# Minibinder substitutions against a YecA family protein

Target, a YecA family protein from an Oceanospirillaceae bacterium: MSDMPETVSYCFDDFADMFVEMGAFGTPAELHGLMCGQLAAGVRFDAAAWLAMVVAHLDVQEVEDDDDKTELVGLYELALSQLSDGGFTFTLLLPDDDTEIAARAESLGSWCSGFLGGFGLAYDRKKQKLNEEITETMDDLSQIAMVSLDDDDNAEAEQSLMELTEYVRMAALMVFSEFNQAAVDQQPPAVH

Starting minibinder, 93 residues: MSEKYREELEEYFERNPEKGEEIADIAEEVNPEVAEDPDALSDEEIEEIMDSVIERFGYELAKGIGAIYYLLQTGKIDERDFLKVVLEEMKRR

The two are predicted to dock like this:
């Protein structure tokens, strides 16, 4: 028996190709970020609701291909599992290291913007205020979302991008933990 | 509002002018004087406009300018400043 969740490998290029074949506009980093932001805020989807969200996000009529549906649902389930299990295996859906640094930085920014937007969609303005630690973390993500690599791609830029990517990964886990941990210690909800 | 957020907002509505025009239409429906004077909006009018904008376009804004959307929803970007940028961008067209 294997407990390696990476036997089904999800990579940026596979989803980018899928989106192109569907005639969609959007990037995998943007979708993954938006999904993770909603998950971090405590939102959950069943498979049908998740596929409807993807259809609306990509501005397409439907997902016709059953293999595509399976991969999209798998992406959701993997992300939720990775976020829920302490995050050791959680990774951002970004272009691989062979992609040019400007494109990778742009994708990281898109991921952050998606995460913030997804969290913002779920944010109830009548909810309690965000605590100071979450606020500072989200402010950092908003700055990373706005960063452009306007000058040189060099070894220092590569190192900085790697450090920013790890910071974003840890930030998403922290926000998820803050809004999702209290329910884990409870019995199944009596309400609904 | 920071210069980077202003520039991102201007670029977004330049690429999505139909959304900017709809927001401008919502603003004019609430206060027709906004067409001549963007500063004419009261705080109550701004709130009414933004409630409508979020109801109609919240998902699209979260998708397209997610960082700005978060900052609006948490009060870190002033809604008056947001509306002024949109209205000024639509006038340039």
């Amino acid at each position: 028996m294997s407990d390696m969740p990476e036997t089904v490998s999800y990579c940026f290029d596979d989803f980018a190709d899928m989106f192109v074949e569907m005639g969609a506009f959007g990037t995998p980093a943007e979708l993954h970020g938006l999904m993770c932001g909603q998950l971090a805020a405590g939102v959950r989807f069943d498979a049908a609701a998740w596929l409807a969200m993807v259809v609306a996000h990509l501005d397409v009529q439907e997902v016709e291909d059953d293999d595509d549906k399976t991969e999209l649902v798998g992406l959701y389930e993997l992300a939720l599992s990775q976020l829920s299990d302490g995050g050791f295996t959680f990774t951002l859906l970004l272009p691989d290291d062979d992609t040019e640094i400007a494109a990778r930085a742009e994708s990281l920014g898109s991921w952050c913007s998606g995460f913030l937007g997804g969290f913002g969609l779920a944010y109830d303005r009548k909810k309690q205020k965000l605590n100071e630690e979450i606020t500072e973390t989200m402010d950092d993500l908003s700055q990373i979302a706005m960063v452009s690599l306007d000058d040189d791609d060099n070894a220092e830029a590569e190192q900085s991008l790697m450090e920013l990517t790890e910071y974003v990964r840890m930030a998403a886990l922290m926000v998820f933990s803050e809004f999702n941990q209290a329910a884990v210690d409870q019995q199944p909800p009596a309400v609904h | 509002m920071s210069e980077k957020y202003r520039e991102e907002l201007e670029e977004y509505f330049e690429r999505n002018p139909e959304k900017g025009e709809e927001i401008a239409d919502i603003a004019e429906e609430v206060n027709p004087e906004v067409a001549e004077d963007p500063d004419a909006l009261s705080d109550e009018e701004i709130e009414e406009i933004m409630d409508s904008v979020i109801e109609r376009f919240g998902y699209e804004l979260a998708k397209g300018i997610g960082a700005i959307y978060y900052l609006l929803q948490t009060g870190k970007i002033d809604e008056r400043d947001f509306l002024k940028v949109v209205l000024e961008e639509m006038k340039r067209r």

The site was a mostly helical, largely nonpolar surface that included target L34, H57, S113, G117, L121, M138, S142 and M146. The binder met it with helices 1, 3 and 4. All structures and binding changes here were computed, and none was measured in the lab. Each candidate was built on and compared with the baseline, the best design up to that point.

## K63A/G66E/Y69I/Q73I

All told, the K63A/G66E/Y69I/Q73I variant was predicted to bind far more weakly. In the baseline, binder K63 hydrogen-bonded to the target H57 backbone, G66 bonded through its own backbone to target S113, and Y69 lay on target G120 and L121. Q73 was peripheral. The variant had no reliable placement, so the cause was uncertain, though glutamate may have been too bulky for the glycine's position.

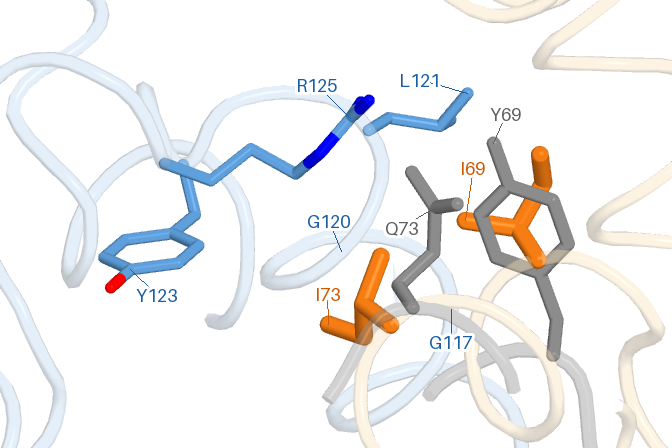
Y69I and Q73I near target G120, L121 and Y123, with old side chains gray, new ones orange and target residues blue. Only one of the repeated predictions is pictured each time, with dashes for its possible hydrogen bonds; only those that persist from model to model count as bonds in the text.

## Y5F/Y59F/A62D/K63H

With Y5F/Y59F/A62D/K63H, the binder's predicted engagement was severely impaired, and no convincing complex emerged. Y5F removed the hydroxyl from a helix 1 residue that had hydrogen-bonded to target S142 and Q143. On helix 3, Y59F also lost a hydroxyl, K63H replaced the lysine against target H57, and A62D put a charge where a methyl had met target G117 and L121. Burying that charge was plausibly costly.

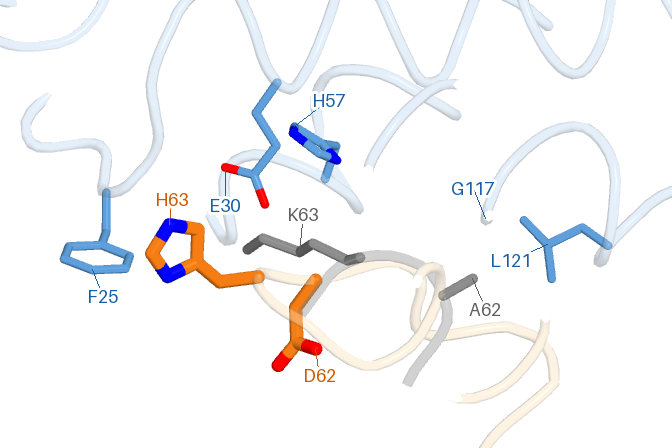
K63H and A62D overlaid on the baseline pose, near target H57, G117 and L121.

## A67L/Y70D

When A67L/Y70D was introduced, the modelled complex was much weaker and its geometry uncertain. On helix 4, Y70 had nestled among target L116, F119, L130 and M138, a hydrophobic pocket ill suited to a short, charged aspartate. Leucine may also have crowded target S142, against which A67 had sat.

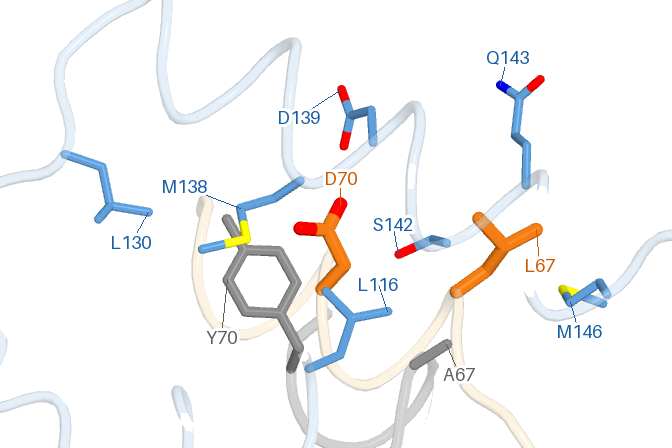
Y70D and A67L near target L116, L130, M138 and S142.

## Y59W/G66Q/I68Q/Y69S

The predicted effect of Y59W/G66Q/I68Q/Y69S was far weaker binding, with no dependable pose. Tryptophan enlarged the ring that had rested on target L34 and L121, while serine removed the ring covering target G120 and L121. I68 had only grazed the target. Glutamine added bulk at binder position 66, again suggesting crowding near target S113.

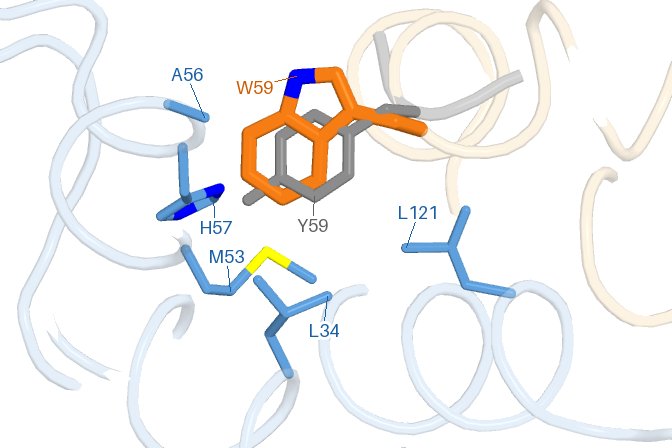
Y59W among target L34, M53, H57 and L121.

## A62E/Y69F

Overall, the A62E/Y69F variant was expected to bind much more weakly, and it could not be placed with confidence. Phenylalanine kept the aromatic ring at binder position 69. The likelier culprit was therefore glutamate, long and charged where A62 had fitted against target G117 and L121, although neither substitution was tested alone.

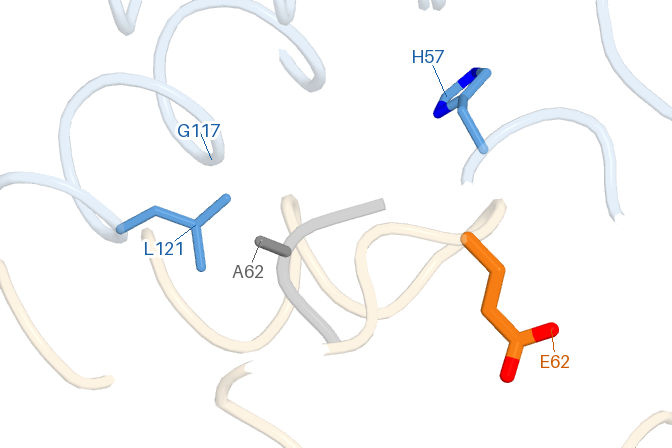
A62E overlaid on the baseline pose, beside target H57, G117 and L121.

## A62Q/I65A

Once the binder took on A62Q/I65A, its computed engagement was greatly impaired. Q62 still touched target L121 but no longer packed against G117. Binder A65 gained a backbone hydrogen bond to target S113, which I65 had only brushed, and binder Y5 and A67 newly reached target D139 and M146, respectively. These gains did not compensate, suggesting that even an uncharged glutamine disturbed the close fit.

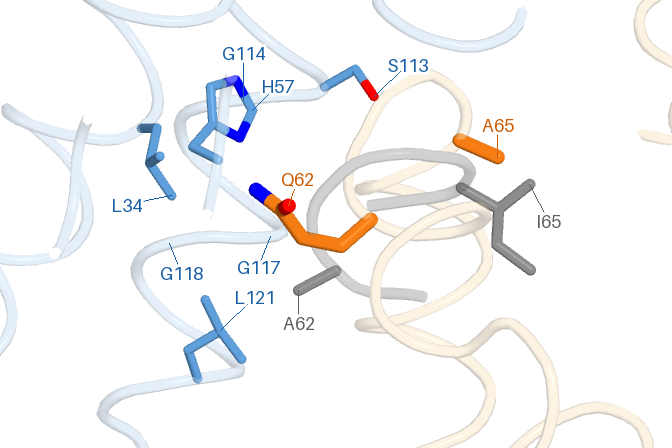
A62Q and I65A near target S113, G117 and L121.

## K4E/Y5R/A62L/G66A

Introducing K4E/Y5R/A62L/G66A gave a far weaker predicted complex with no trustworthy arrangement. Binder K4 and Y5 had both leaned on target M146, and arginine gave up the aromatic ring there. The substitutions at 62 and 66 were nonpolar but added volume, consistent with a shortage of room near target G117 and S113.

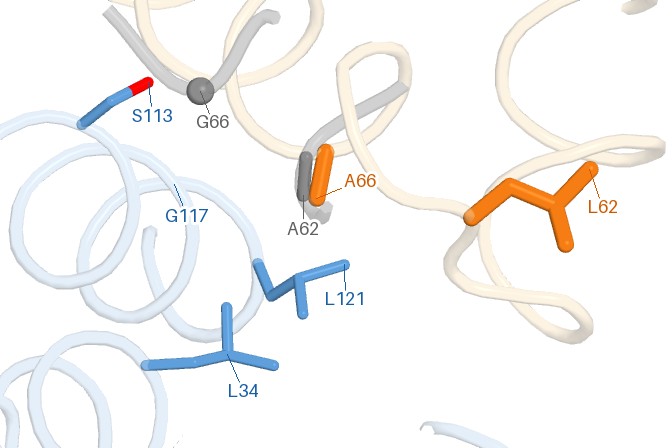
A62L and G66A overlaid on the baseline pose, near target S113, G117 and L121.

## Y59A/G66N/Y69F/Y70R

The expected effect of Y59A/G66N/Y69F/Y70R was a large loss of binding, and the pose was unresolved. Y69F was conservative, but alanine stripped away the ring on target L34 and L121, asparagine enlarged binder position 66, and arginine brought a charge to the pocket Y70 had filled. Any of these could have contributed.

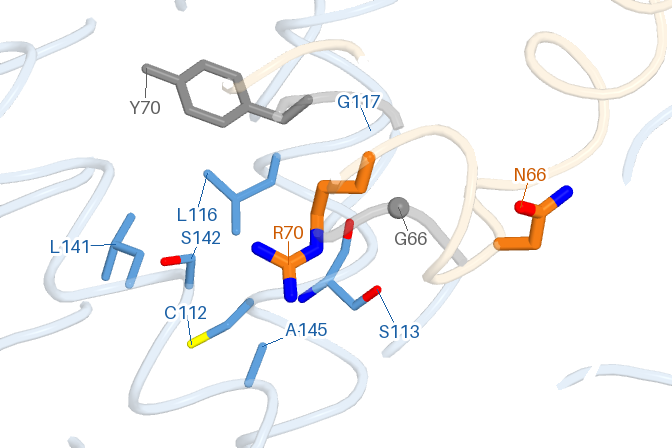
Y70R and G66N overlaid on the baseline pose, near target S113, L116 and S142.

## Y59Q/G66S

On balance, the Y59Q/G66S variant was predicted to bind far more weakly, without a credible docked structure. Glutamine offered target L34 and L121 a polar amide in place of a ring. Serine is small, yet it may still have pushed helix 4 away from target S113.

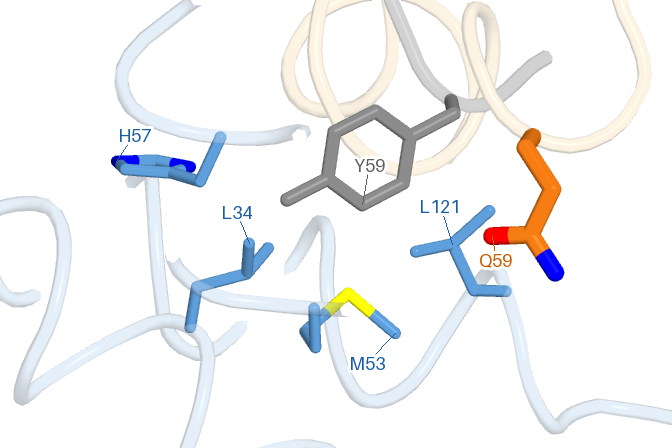
Y59Q overlaid on the baseline pose, among target L34, M53, H57 and L121.

## Y59L/A62I

With Y59L/A62I in the binder, predicted engagement fell sharply and no firm pose remained. Both new side chains were hydrophobic, like their shared target neighbor L121, so shape probably mattered. Leucine lacked tyrosine's flat face, and branched isoleucine needed more room than alanine over target G117.

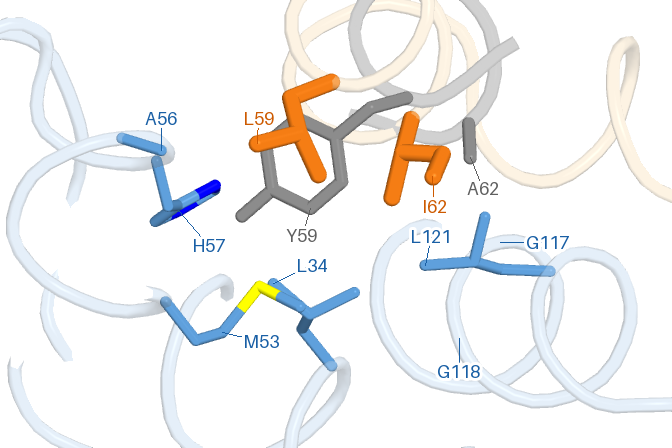
Y59L and A62I near target L34, H57, G117 and L121.

## K4I/Y59F

When K4I/Y59F was introduced, the modelled complex was about as tight as before, and the baseline was kept. Binder I4 packed against target M146 as lysine had. F59 retained target L121 and exchanged L34 for M53, A56 and H57. The ring appeared sufficient here without its hydroxyl.

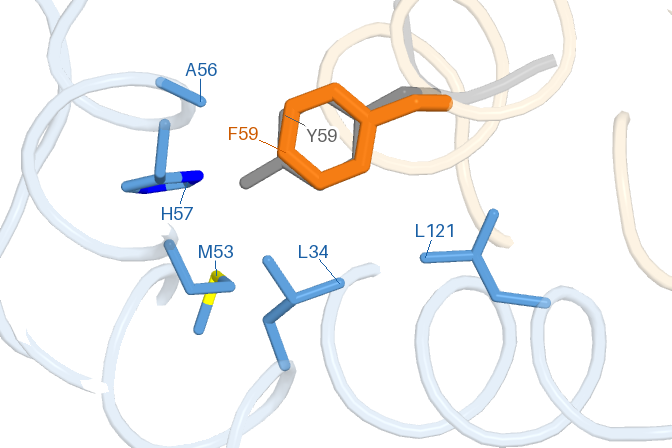
Y59F among target L34, M53, A56, H57 and L121.

## K19I/I46L

The predicted effect of K19I/I46L was stronger binding, and this candidate became the baseline. Neither position, on helices 2 and 3 respectively, made steady target contact before or after. Elsewhere, salt bridges appeared from binder E47 to target K126 and from binder E79 to target R125. A subtle repositioning of the helices may have allowed them, but the contacts did not show how.

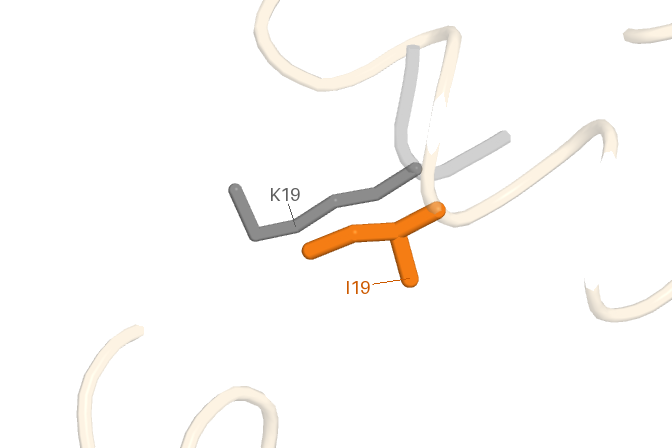
K19I, with no target residue close enough to be drawn.

## K4A/M50V/I54V/E79D

Taken together, K4A/M50V/I54V/E79D gave a variant predicted to bind more strongly, and it was carried forward as the baseline. Binder A4 only grazed target M146, so the lysine's packing seemed dispensable. The helix 3 valines came into slight contact with target R125, and D79 on helix 5 kept the salt bridge to it with a shorter side chain. The fit around that arginine may have improved, though no single substitution could be credited.

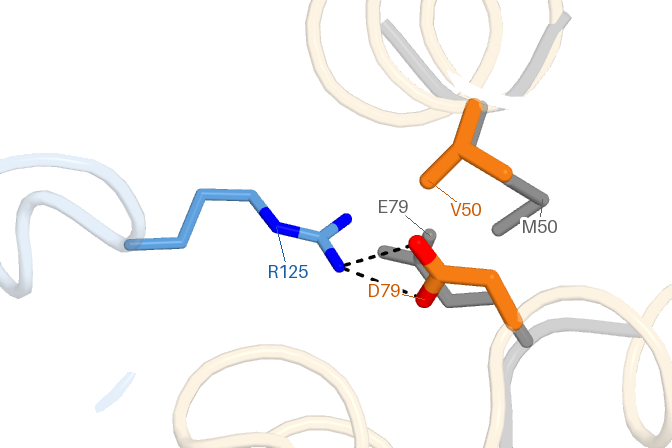
E79D and M50V beside target R125.

## A4S/Y5N/L72M/D79S

When the binder took on A4S/Y5N/L72M/D79S, its computed engagement was heavily impaired. S4 remained marginal, while N5 lost tyrosine's hydrogen bond to target S142 and most of its packing on M146. M72 and S79 both left target R125, giving up a light touch and a salt bridge. Binder D51 paired with that arginine instead, but Q73 lost a hydrogen bond to the target Y123 backbone. Losses at both edges of the interface probably added up.

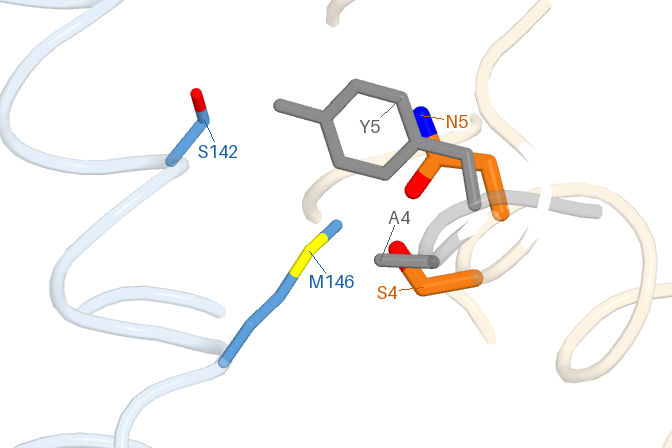
Y5N and A4S near target S142 and M146.

## E47L/V54I/Y59E/A62S

Adding E47L/V54I/Y59E/A62S made the predicted complex weaker, and the baseline stood. Binder Y59 had by then packed against target M53, A56, H57 and L121 and hydrogen-bonded to H57, whereas E59 merely brushed L121. L47 lost the salt bridge to target K126. These losses apparently outweighed the new packing of I54 on target R125. S62 kept alanine's contacts, in keeping with its small size.

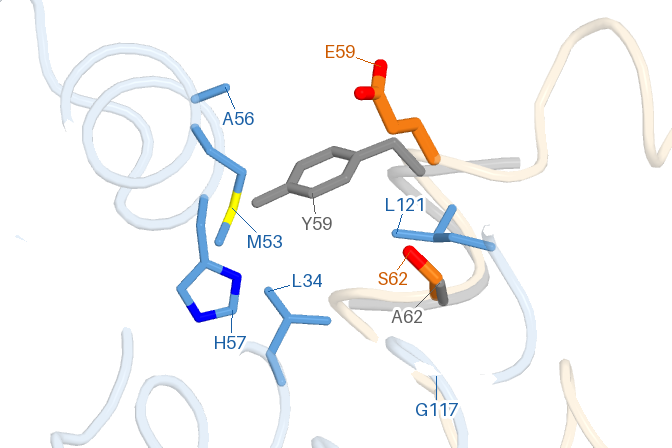
Y59E and A62S near target M53, H57, G117 and L121.

## The resulting design

The best design carried K4A/K19I/I46L/M50V/I54V/E79D and had a confidently predicted interface: MSEAYREELEEYFERNPEIGEEIADIAEEVNPEVAEDPDALSDEELEEIVDSVVERFGYELAKGIGAIYYLLQTGKIDDRDFLKVVLEEMKRR

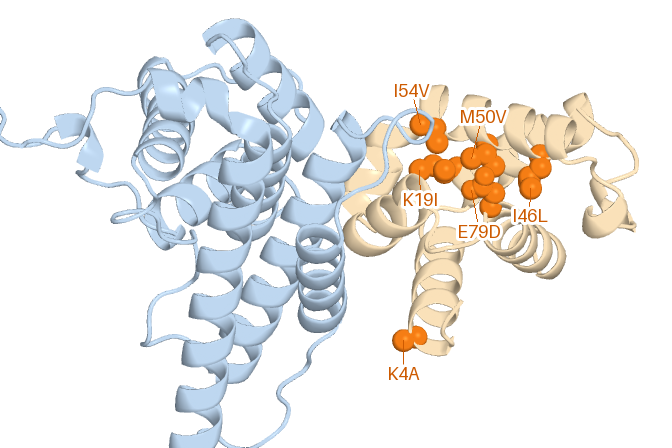
The final complex, with the target pale blue, the binder pale orange and side chains that differ from the start as orange spheres.

## What the target wants

The predictions favored a close fit of binder helices 3 and 4 against target S113, G117 and L121, with small residues at binder A62, G66 and A67. Aromatic rings surrounded this center: tyrosine or phenylalanine at 59 beside target H57, Y69 over target G120 and L121, Y70 in the hydrophobic pocket, and Y5 on target M146.

Polar contacts completed the modelled interface. Binder K63 and Q73 bonded to the target backbone, K76 paired with target D139, E47 and D51 with target K126, and D79 with target R125.

The predictions disfavored bulk or charge at 62, any tested replacement of G66, charge at 70, nonaromatic residues at 5 and 59, and loss of the acids facing target R125 and K126. Because substitutions always came in groups, these preferences remained inferences. The predicted gains came from changes at or beyond the rim that left the central residues intact.